Engineer: A lone arginine stands among the mostly oily side chains at this site on a hydrophobin from Dendrothele bispora. The binder is a nanobody, numbered sequentially along its chain.

The target sequence: MFNRLSTLVATIALAMAVAKAQCATGSVAECCDTTIDVTTPADPFVEIILRLLGIPASTATGSVGIDCQPGSDCGDPLCCTTAATVNIPILGGLTPVAAGCVPA

The starting nanobody: QVQLQESGGGLVQAGGSLRLSCAASGITIIDLVVAWYRQTPGKQRERIAIIDDLGKIGYVDSVKGRFTISRDDAKNTMYLQMNSLIPEDTAVYYCNLWQVYSPEGLFFWGRGTQVTVSS

The two are predicted to dock like this:
Amino acid sequence: MFNRLSTLVATIALAMAVAKAQCATGSVAECCDTTIDVTTPADPFVEIILRLLGIPASTATGSVGIDCQPGSDCGDPLCCTTAATVNIPILGGLTPVAAGCVPA
Amino acid sequence: QVQLQESGGGLVQAGGSLRLSCAASGITIIDLVVAWYRQTPGKQRERIAIIDDLGKIGYVDSVKGRFTISRDDAKNTMYLQMNSLIPEDTAVYYCNLWQVYSPEGLFFWGRGTQVTVSS
């Protein structure tokens, strides 16, 4: 009885932790230093990032993240549909960015 | 050797206007992203105006309707017209050039020019 209760508690805790950290299918968890909303019309700097990611500005939604790392252990975790490293000279070169981001 | 030379900064009363210029030498500004940044002590440098490589123009909300970025490719110079200045616009203003598709990472900063808006 005691072992089964301990196993149930561990199972519940693991399921709650997984559910808390999960993004929708097709999205990945990201922590970004800077987030910029995609407006209509989009800011030209945001459009440059979208072009570097190969994303048409007409289909872009949510926000763009800059200096991103995989994960959700941060103050403002995001779920993003695209994440890649792109060359942005003004930001010091190879920059991890994300797009299609919504709050996790 | 690429150099960016800002001019036109100074002290101005609130409600006044200034025009900043940034002349480039050693590089042509055609096809580059041109931008103006500003920085107050203790804060990160903030982009306030941009003309991208496709000619699209953008501003941050705090300067929209008051500031106008422009460029004169024949003079190899970019400008920032600043109207209706407020004390919160006090900062060092930097011009900036960079190339979007640049494997070597081409970008350049000016030395900055102080703008001070008194009440």

How do they meet?

Analyst: All structures and outcomes here are computed, not measured. That arginine, target R51, lies in a helical stretch with P44, F45, E47, I48 and L52, just after D43. Target N87, P89 and I90 form a second patch. The nanobody's CDR2 faces the helical stretch, while CDR3 spans both.

Engineer: What does L54M+V100I do to the nanobody?

Analyst: It is predicted to bind more weakly. In CDR2, methionine mostly gives up leucine's packing against target R51, while in CDR3, isoleucine meets target I48 as valine does. The loss at R51 may matter, but neither substitution is isolated.

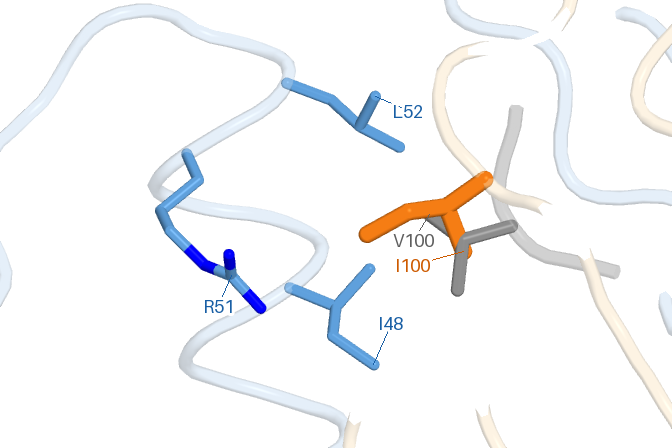
V100I near target I48, R51 and L52, with the old side chain gray, the new one orange and target residues blue. Here and below, any dashes link polar atoms that lie close in one sampled model; some don't hold up in repeat predictions, and the text doesn't count them.

Engineer: And I57M+S102Q?

Analyst: That mutant is computed to be very unfavorable. Binder I57 only grazes target P44, whereas S102 makes a backbone hydrogen bond with target N87. The mutant cannot be placed reliably, so its contacts offer no explanation.

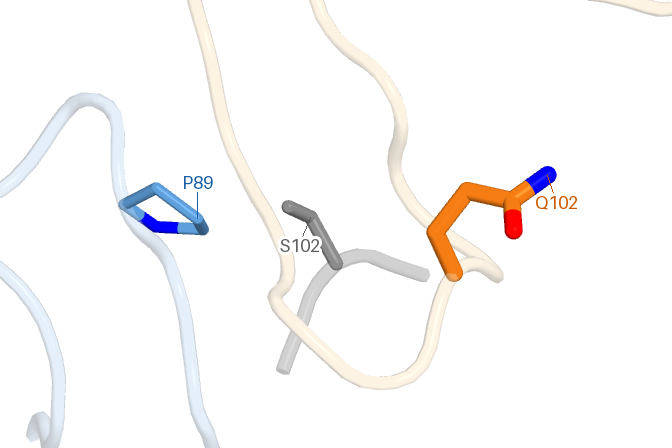
S102Q beside target P89.

Engineer: How does G58F+F107M fare?

Analyst: It is predicted to bind far worse, with no dependable pose. Binder G58 skims target D43 and P44, and F107 rests on P89 and I90. A ring replacing glycine might crowd CDR2, though either substitution could be responsible.

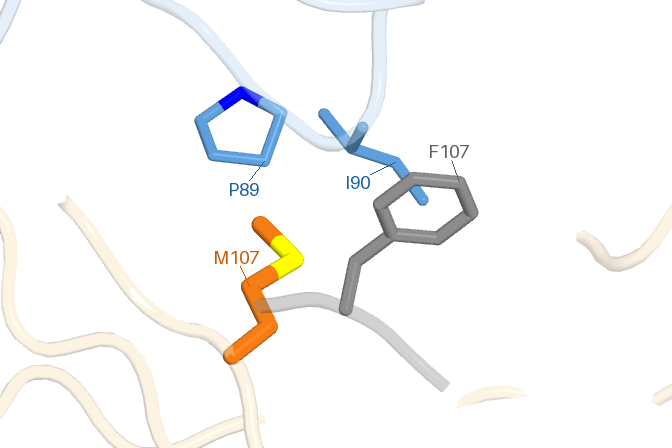
F107M beside target P89 and I90.

Engineer: What about L54D?

Analyst: Predicted binding is much weaker. Aspartate hardly reaches target R51, where leucine packs, and binder S102 loses its bond to target N87. Despite the opposite charges, this position seems to prefer nonpolar contact with the arginine.

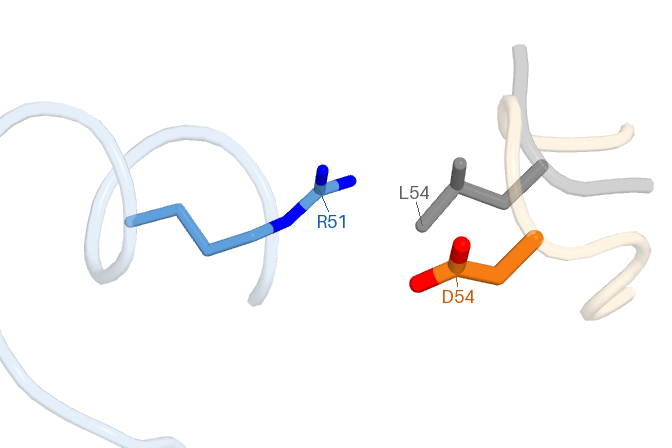
L54D beside target R51.

Engineer: And F107A, in CDR3?

Analyst: It is predicted to bind more tightly and becomes the working design. Alanine still packs against target P89 and I90. The ring may be more bulk than this loop comfortably accommodates, although the unchanged partners leave that uncertain.

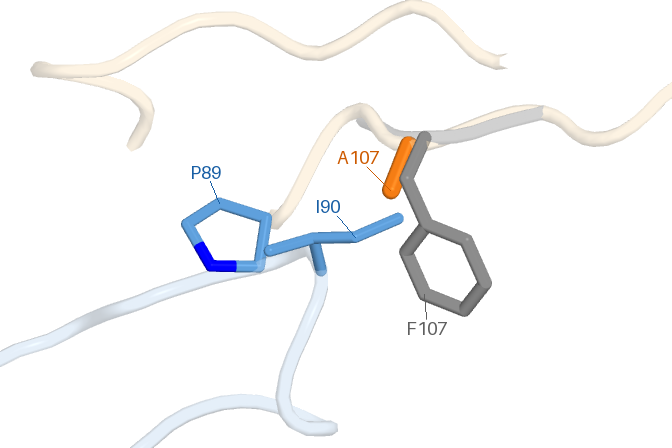
F107A beside target P89 and I90.

Engineer: From there, what does V33M+G58F+A107W do?

Analyst: It is computed to be strongly unfavorable, and its placement is uncertain. In the working design, V33 in CDR1 brushes target I48, G58 brushes P44, and A107 sits against P89 and I90. All three grow, so crowding is plausible.

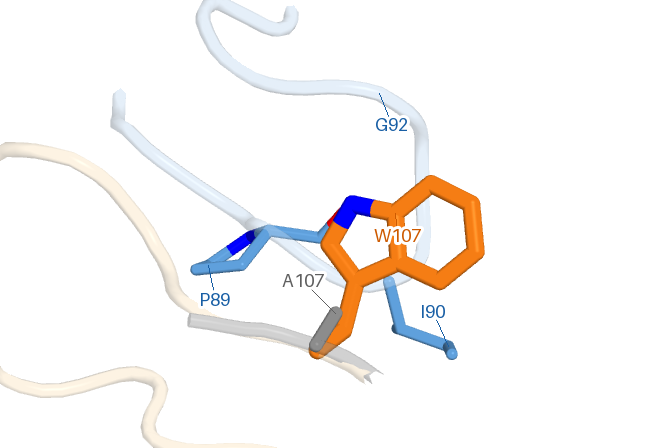
A107W laid onto the earlier pose, near target P89, I90 and G92.

Engineer: How about K56G, in CDR2?

Analyst: The mutant is predicted to bind worse. Lysine packs against target P44 and forms a salt bridge with E47, while glycine keeps only a glancing touch on P44. Losing those contacts, or loosening the loop, could explain it.

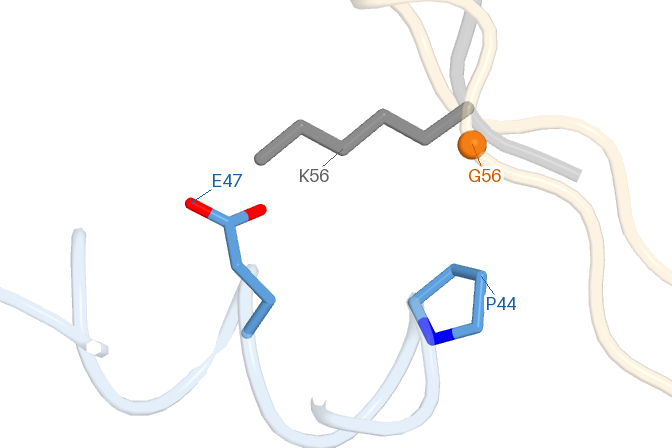
K56G beside target P44 and E47.

Engineer: And N96D+S102H?

Analyst: Much weaker binding is predicted, with no trustworthy pose. Binder N96 lies against target I90, and S102 bonds to target N87. Burying a charge beside isoleucine is probably costly, but the histidine may contribute too.

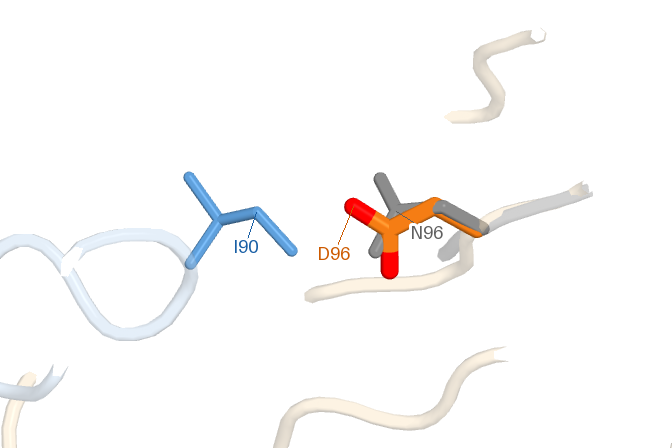
N96D laid onto the earlier pose, near target I90.

Engineer: What happens with N96Y?

Analyst: It is predicted to bind far more weakly. Tyrosine only skims target P89 and I90, losing asparagine's packing on I90. Binder W98 also leaves I90, and S102 loses its hydrogen bond, suggesting that the ring displaces CDR3.

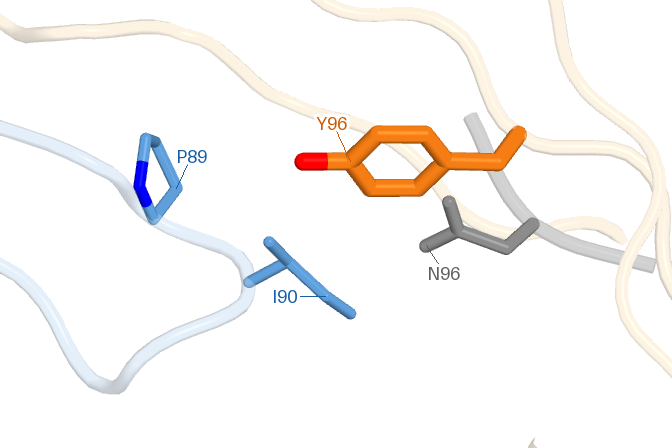
N96Y beside target P89 and I90.

Engineer: And L54M+I57V+G105R?

Analyst: That combination is computed to be highly unfavorable. Where glycine grazes target P89, the new arginine packs against L52 and P89 and bonds to N87's backbone. Binder position 57 stays marginal. However, M54 has no steady contact, D53 loses its salt bridge to target R51, and W98 leaves target P89. These losses apparently outweigh the gains.

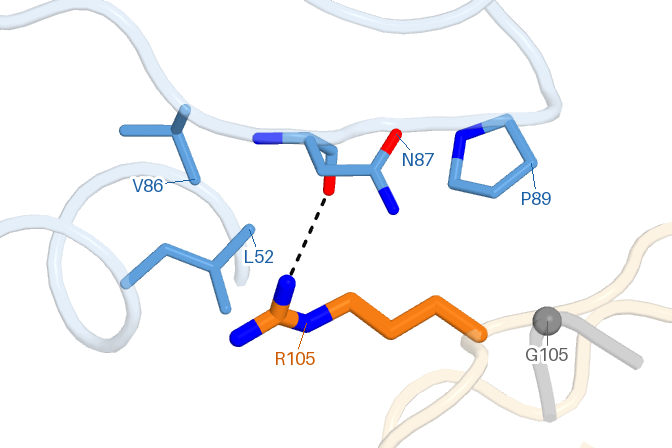
G105R near target L52, N87 and P89, with the old binder laid onto the new pose.

Engineer: What does A107N do?

Analyst: Predicted binding is essentially unchanged, so alanine stays. Asparagine also rests against target P89 and I90, though binder N96 loses its I90 contact. A modest polar side chain seems tolerable here.

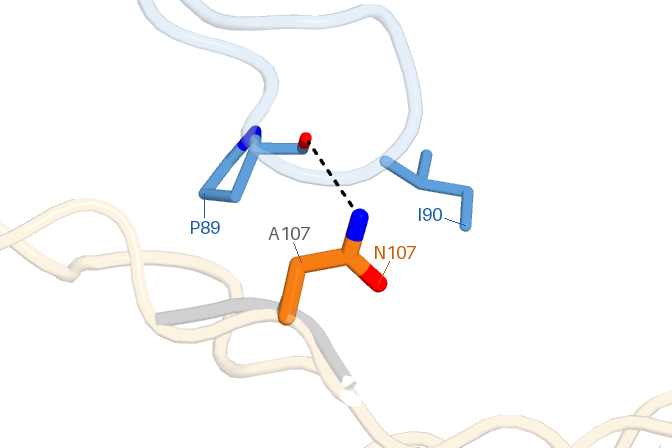
A107N beside target P89 and I90.

Engineer: How does Y101F+G105I+A107L fare?

Analyst: It is predicted to bind more weakly. Phenylalanine keeps tyrosine's contact with target L52 but trades a hydrogen bond to R51 for packing. Binder I105 adds packing on target P89, and L107 retains P89 and I90. The missing hydroxyl or the added bulk could be the cost.

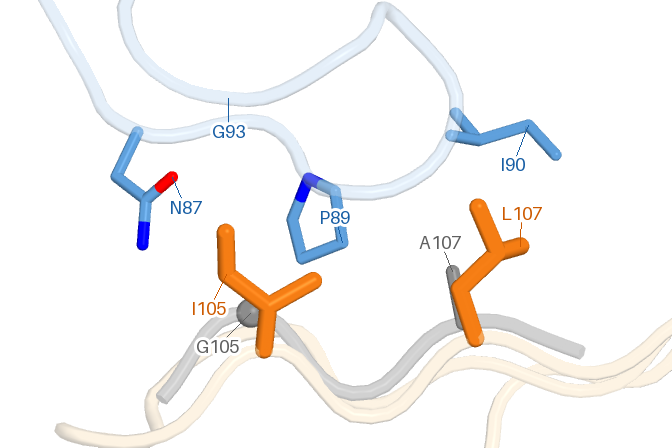
A107L and G105I near target N87, P89 and I90.

Engineer: What about I57V+N96D+P103Q?

Analyst: Far worse binding is predicted, and no reliable arrangement emerges. Binder I57 and P103 only brush target P44 and N87, respectively. Suspicion again falls on a charge where N96 meets target I90, though N96D never appears alone.

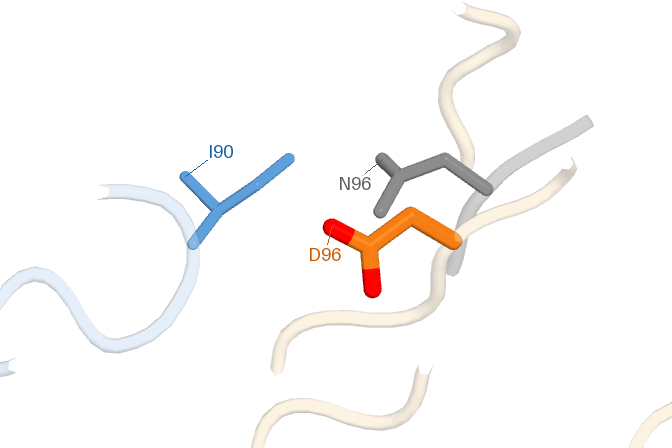
N96D beside target I90.

Engineer: And V100D+S102G+L106A?

Analyst: This mutant is computed to be very unfavorable, with its pose unresolved. Beforehand, binder V100 packs against target I48, S102 bonds to N87, and L106 grazes P89. Aspartate probably suits that oily helix surface poorly, and glycine may slacken CDR3.

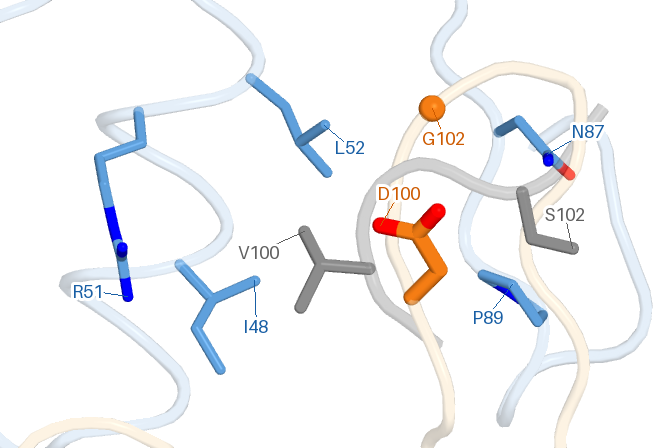
V100D and S102G near target I48, R51, L52, N87 and P89.

Engineer: How about D52N+G58R+G105N?

Analyst: It is predicted to bind much more weakly. Binder D52 packs against target P44 and I48, near the like-charged E47, while the glycines lightly touch P44 and P89. The mutant has no credible pose to explain the drop, though glycine positions can be hard to fill.

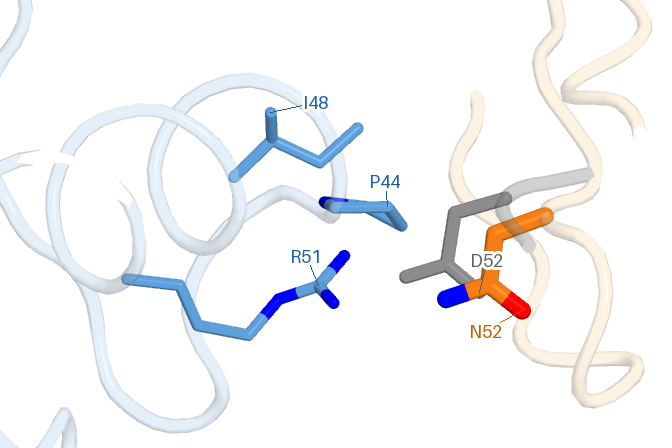
D52N laid onto the earlier pose, near target P44, I48 and R51.

Engineer: What does D52S+Q99K do?

Analyst: The pair is computed to be favorable and joins the working design. Serine largely gives up packing on target P44 and I48 but removes a negative charge near E47. Binder position 99 grazes target P89 either way. Binder Y101 gains packing on target R51, while K56 loses its salt bridge. Reduced repulsion is plausible, but neither substitution can take sole credit.

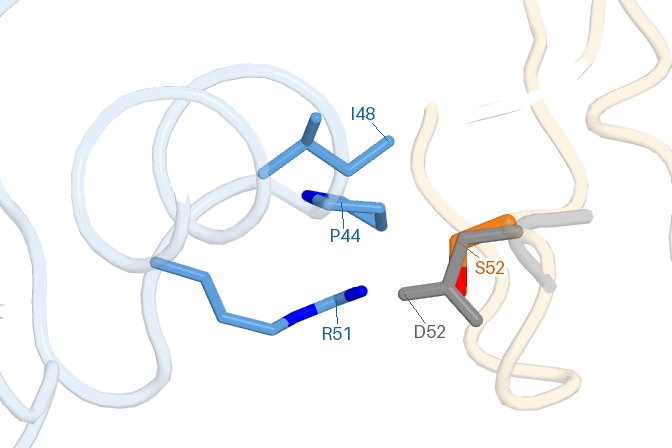
D52S near target P44, I48 and R51.

Engineer: And K99L+L106G+A107V?

Analyst: It is predicted to bind better, so all three carry forward. Binder position 99 still grazes target P89, position 106 loses its faint touch there, and valine keeps alanine's partners, P89 and I90. Binder Y101 gains a hydrogen bond to target R51, while some packing elsewhere disappears. CDR3 may settle differently, but the contacts single out no cause.

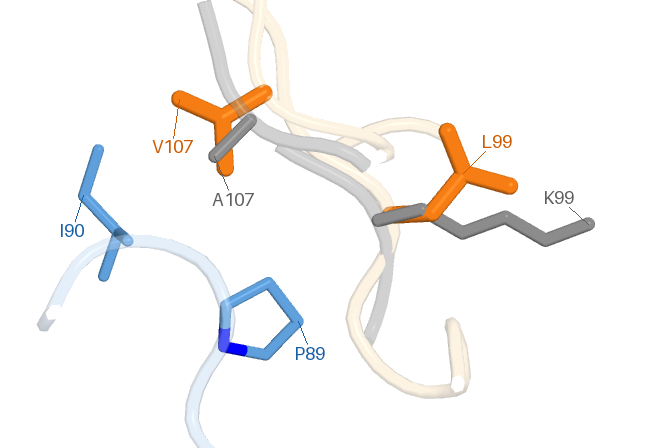
A107V and K99L near target P89 and I90.

Engineer: Which design is best overall?

Analyst: The one carrying D52S+Q99L+L106G+F107V. It is predicted to bind far more tightly than the start, with a confidently modelled interface.

Its sequence: QVQLQESGGGLVQAGGSLRLSCAASGITIIDLVVAWYRQTPGKQRERIAIISDLGKIGYVDSVKGRFTISRDDAKNTMYLQMNSLIPEDTAVYYCNLWLVYSPEGGVFWGRGTQVTVSS

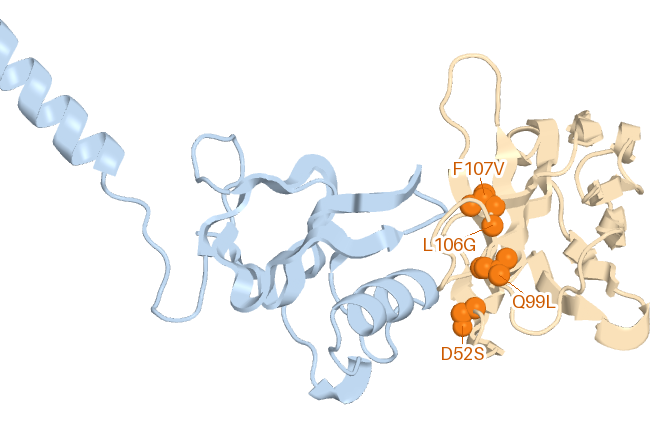
The final complex, with the target pale blue, the binder pale orange and side chains that differ from the start as orange spheres.

Engineer: What does this target want from a binder?

Analyst: The predictions favor a hydrophobic center with well-placed polar partners. Binder W98 spans target F45, I48, P89 and I90, V100 covers I48 and L52, and W109 meets I90. Binder I50 and K56 rest on target P44, R47 pairs with D43, and S102 makes a backbone bond with N87. Target R51 receives a salt bridge from binder D53, nonpolar packing from L54 and a hydrogen bond from Y101.

They also favor a compact residue at binder position 107 and, less certainly, a small neutral one at 52. They argue against aspartate at 54, glycine at 56 and tyrosine at 96. Acids at 96 or 100 and bulk at 58 look risky too, though that evidence comes only from combined substitutions.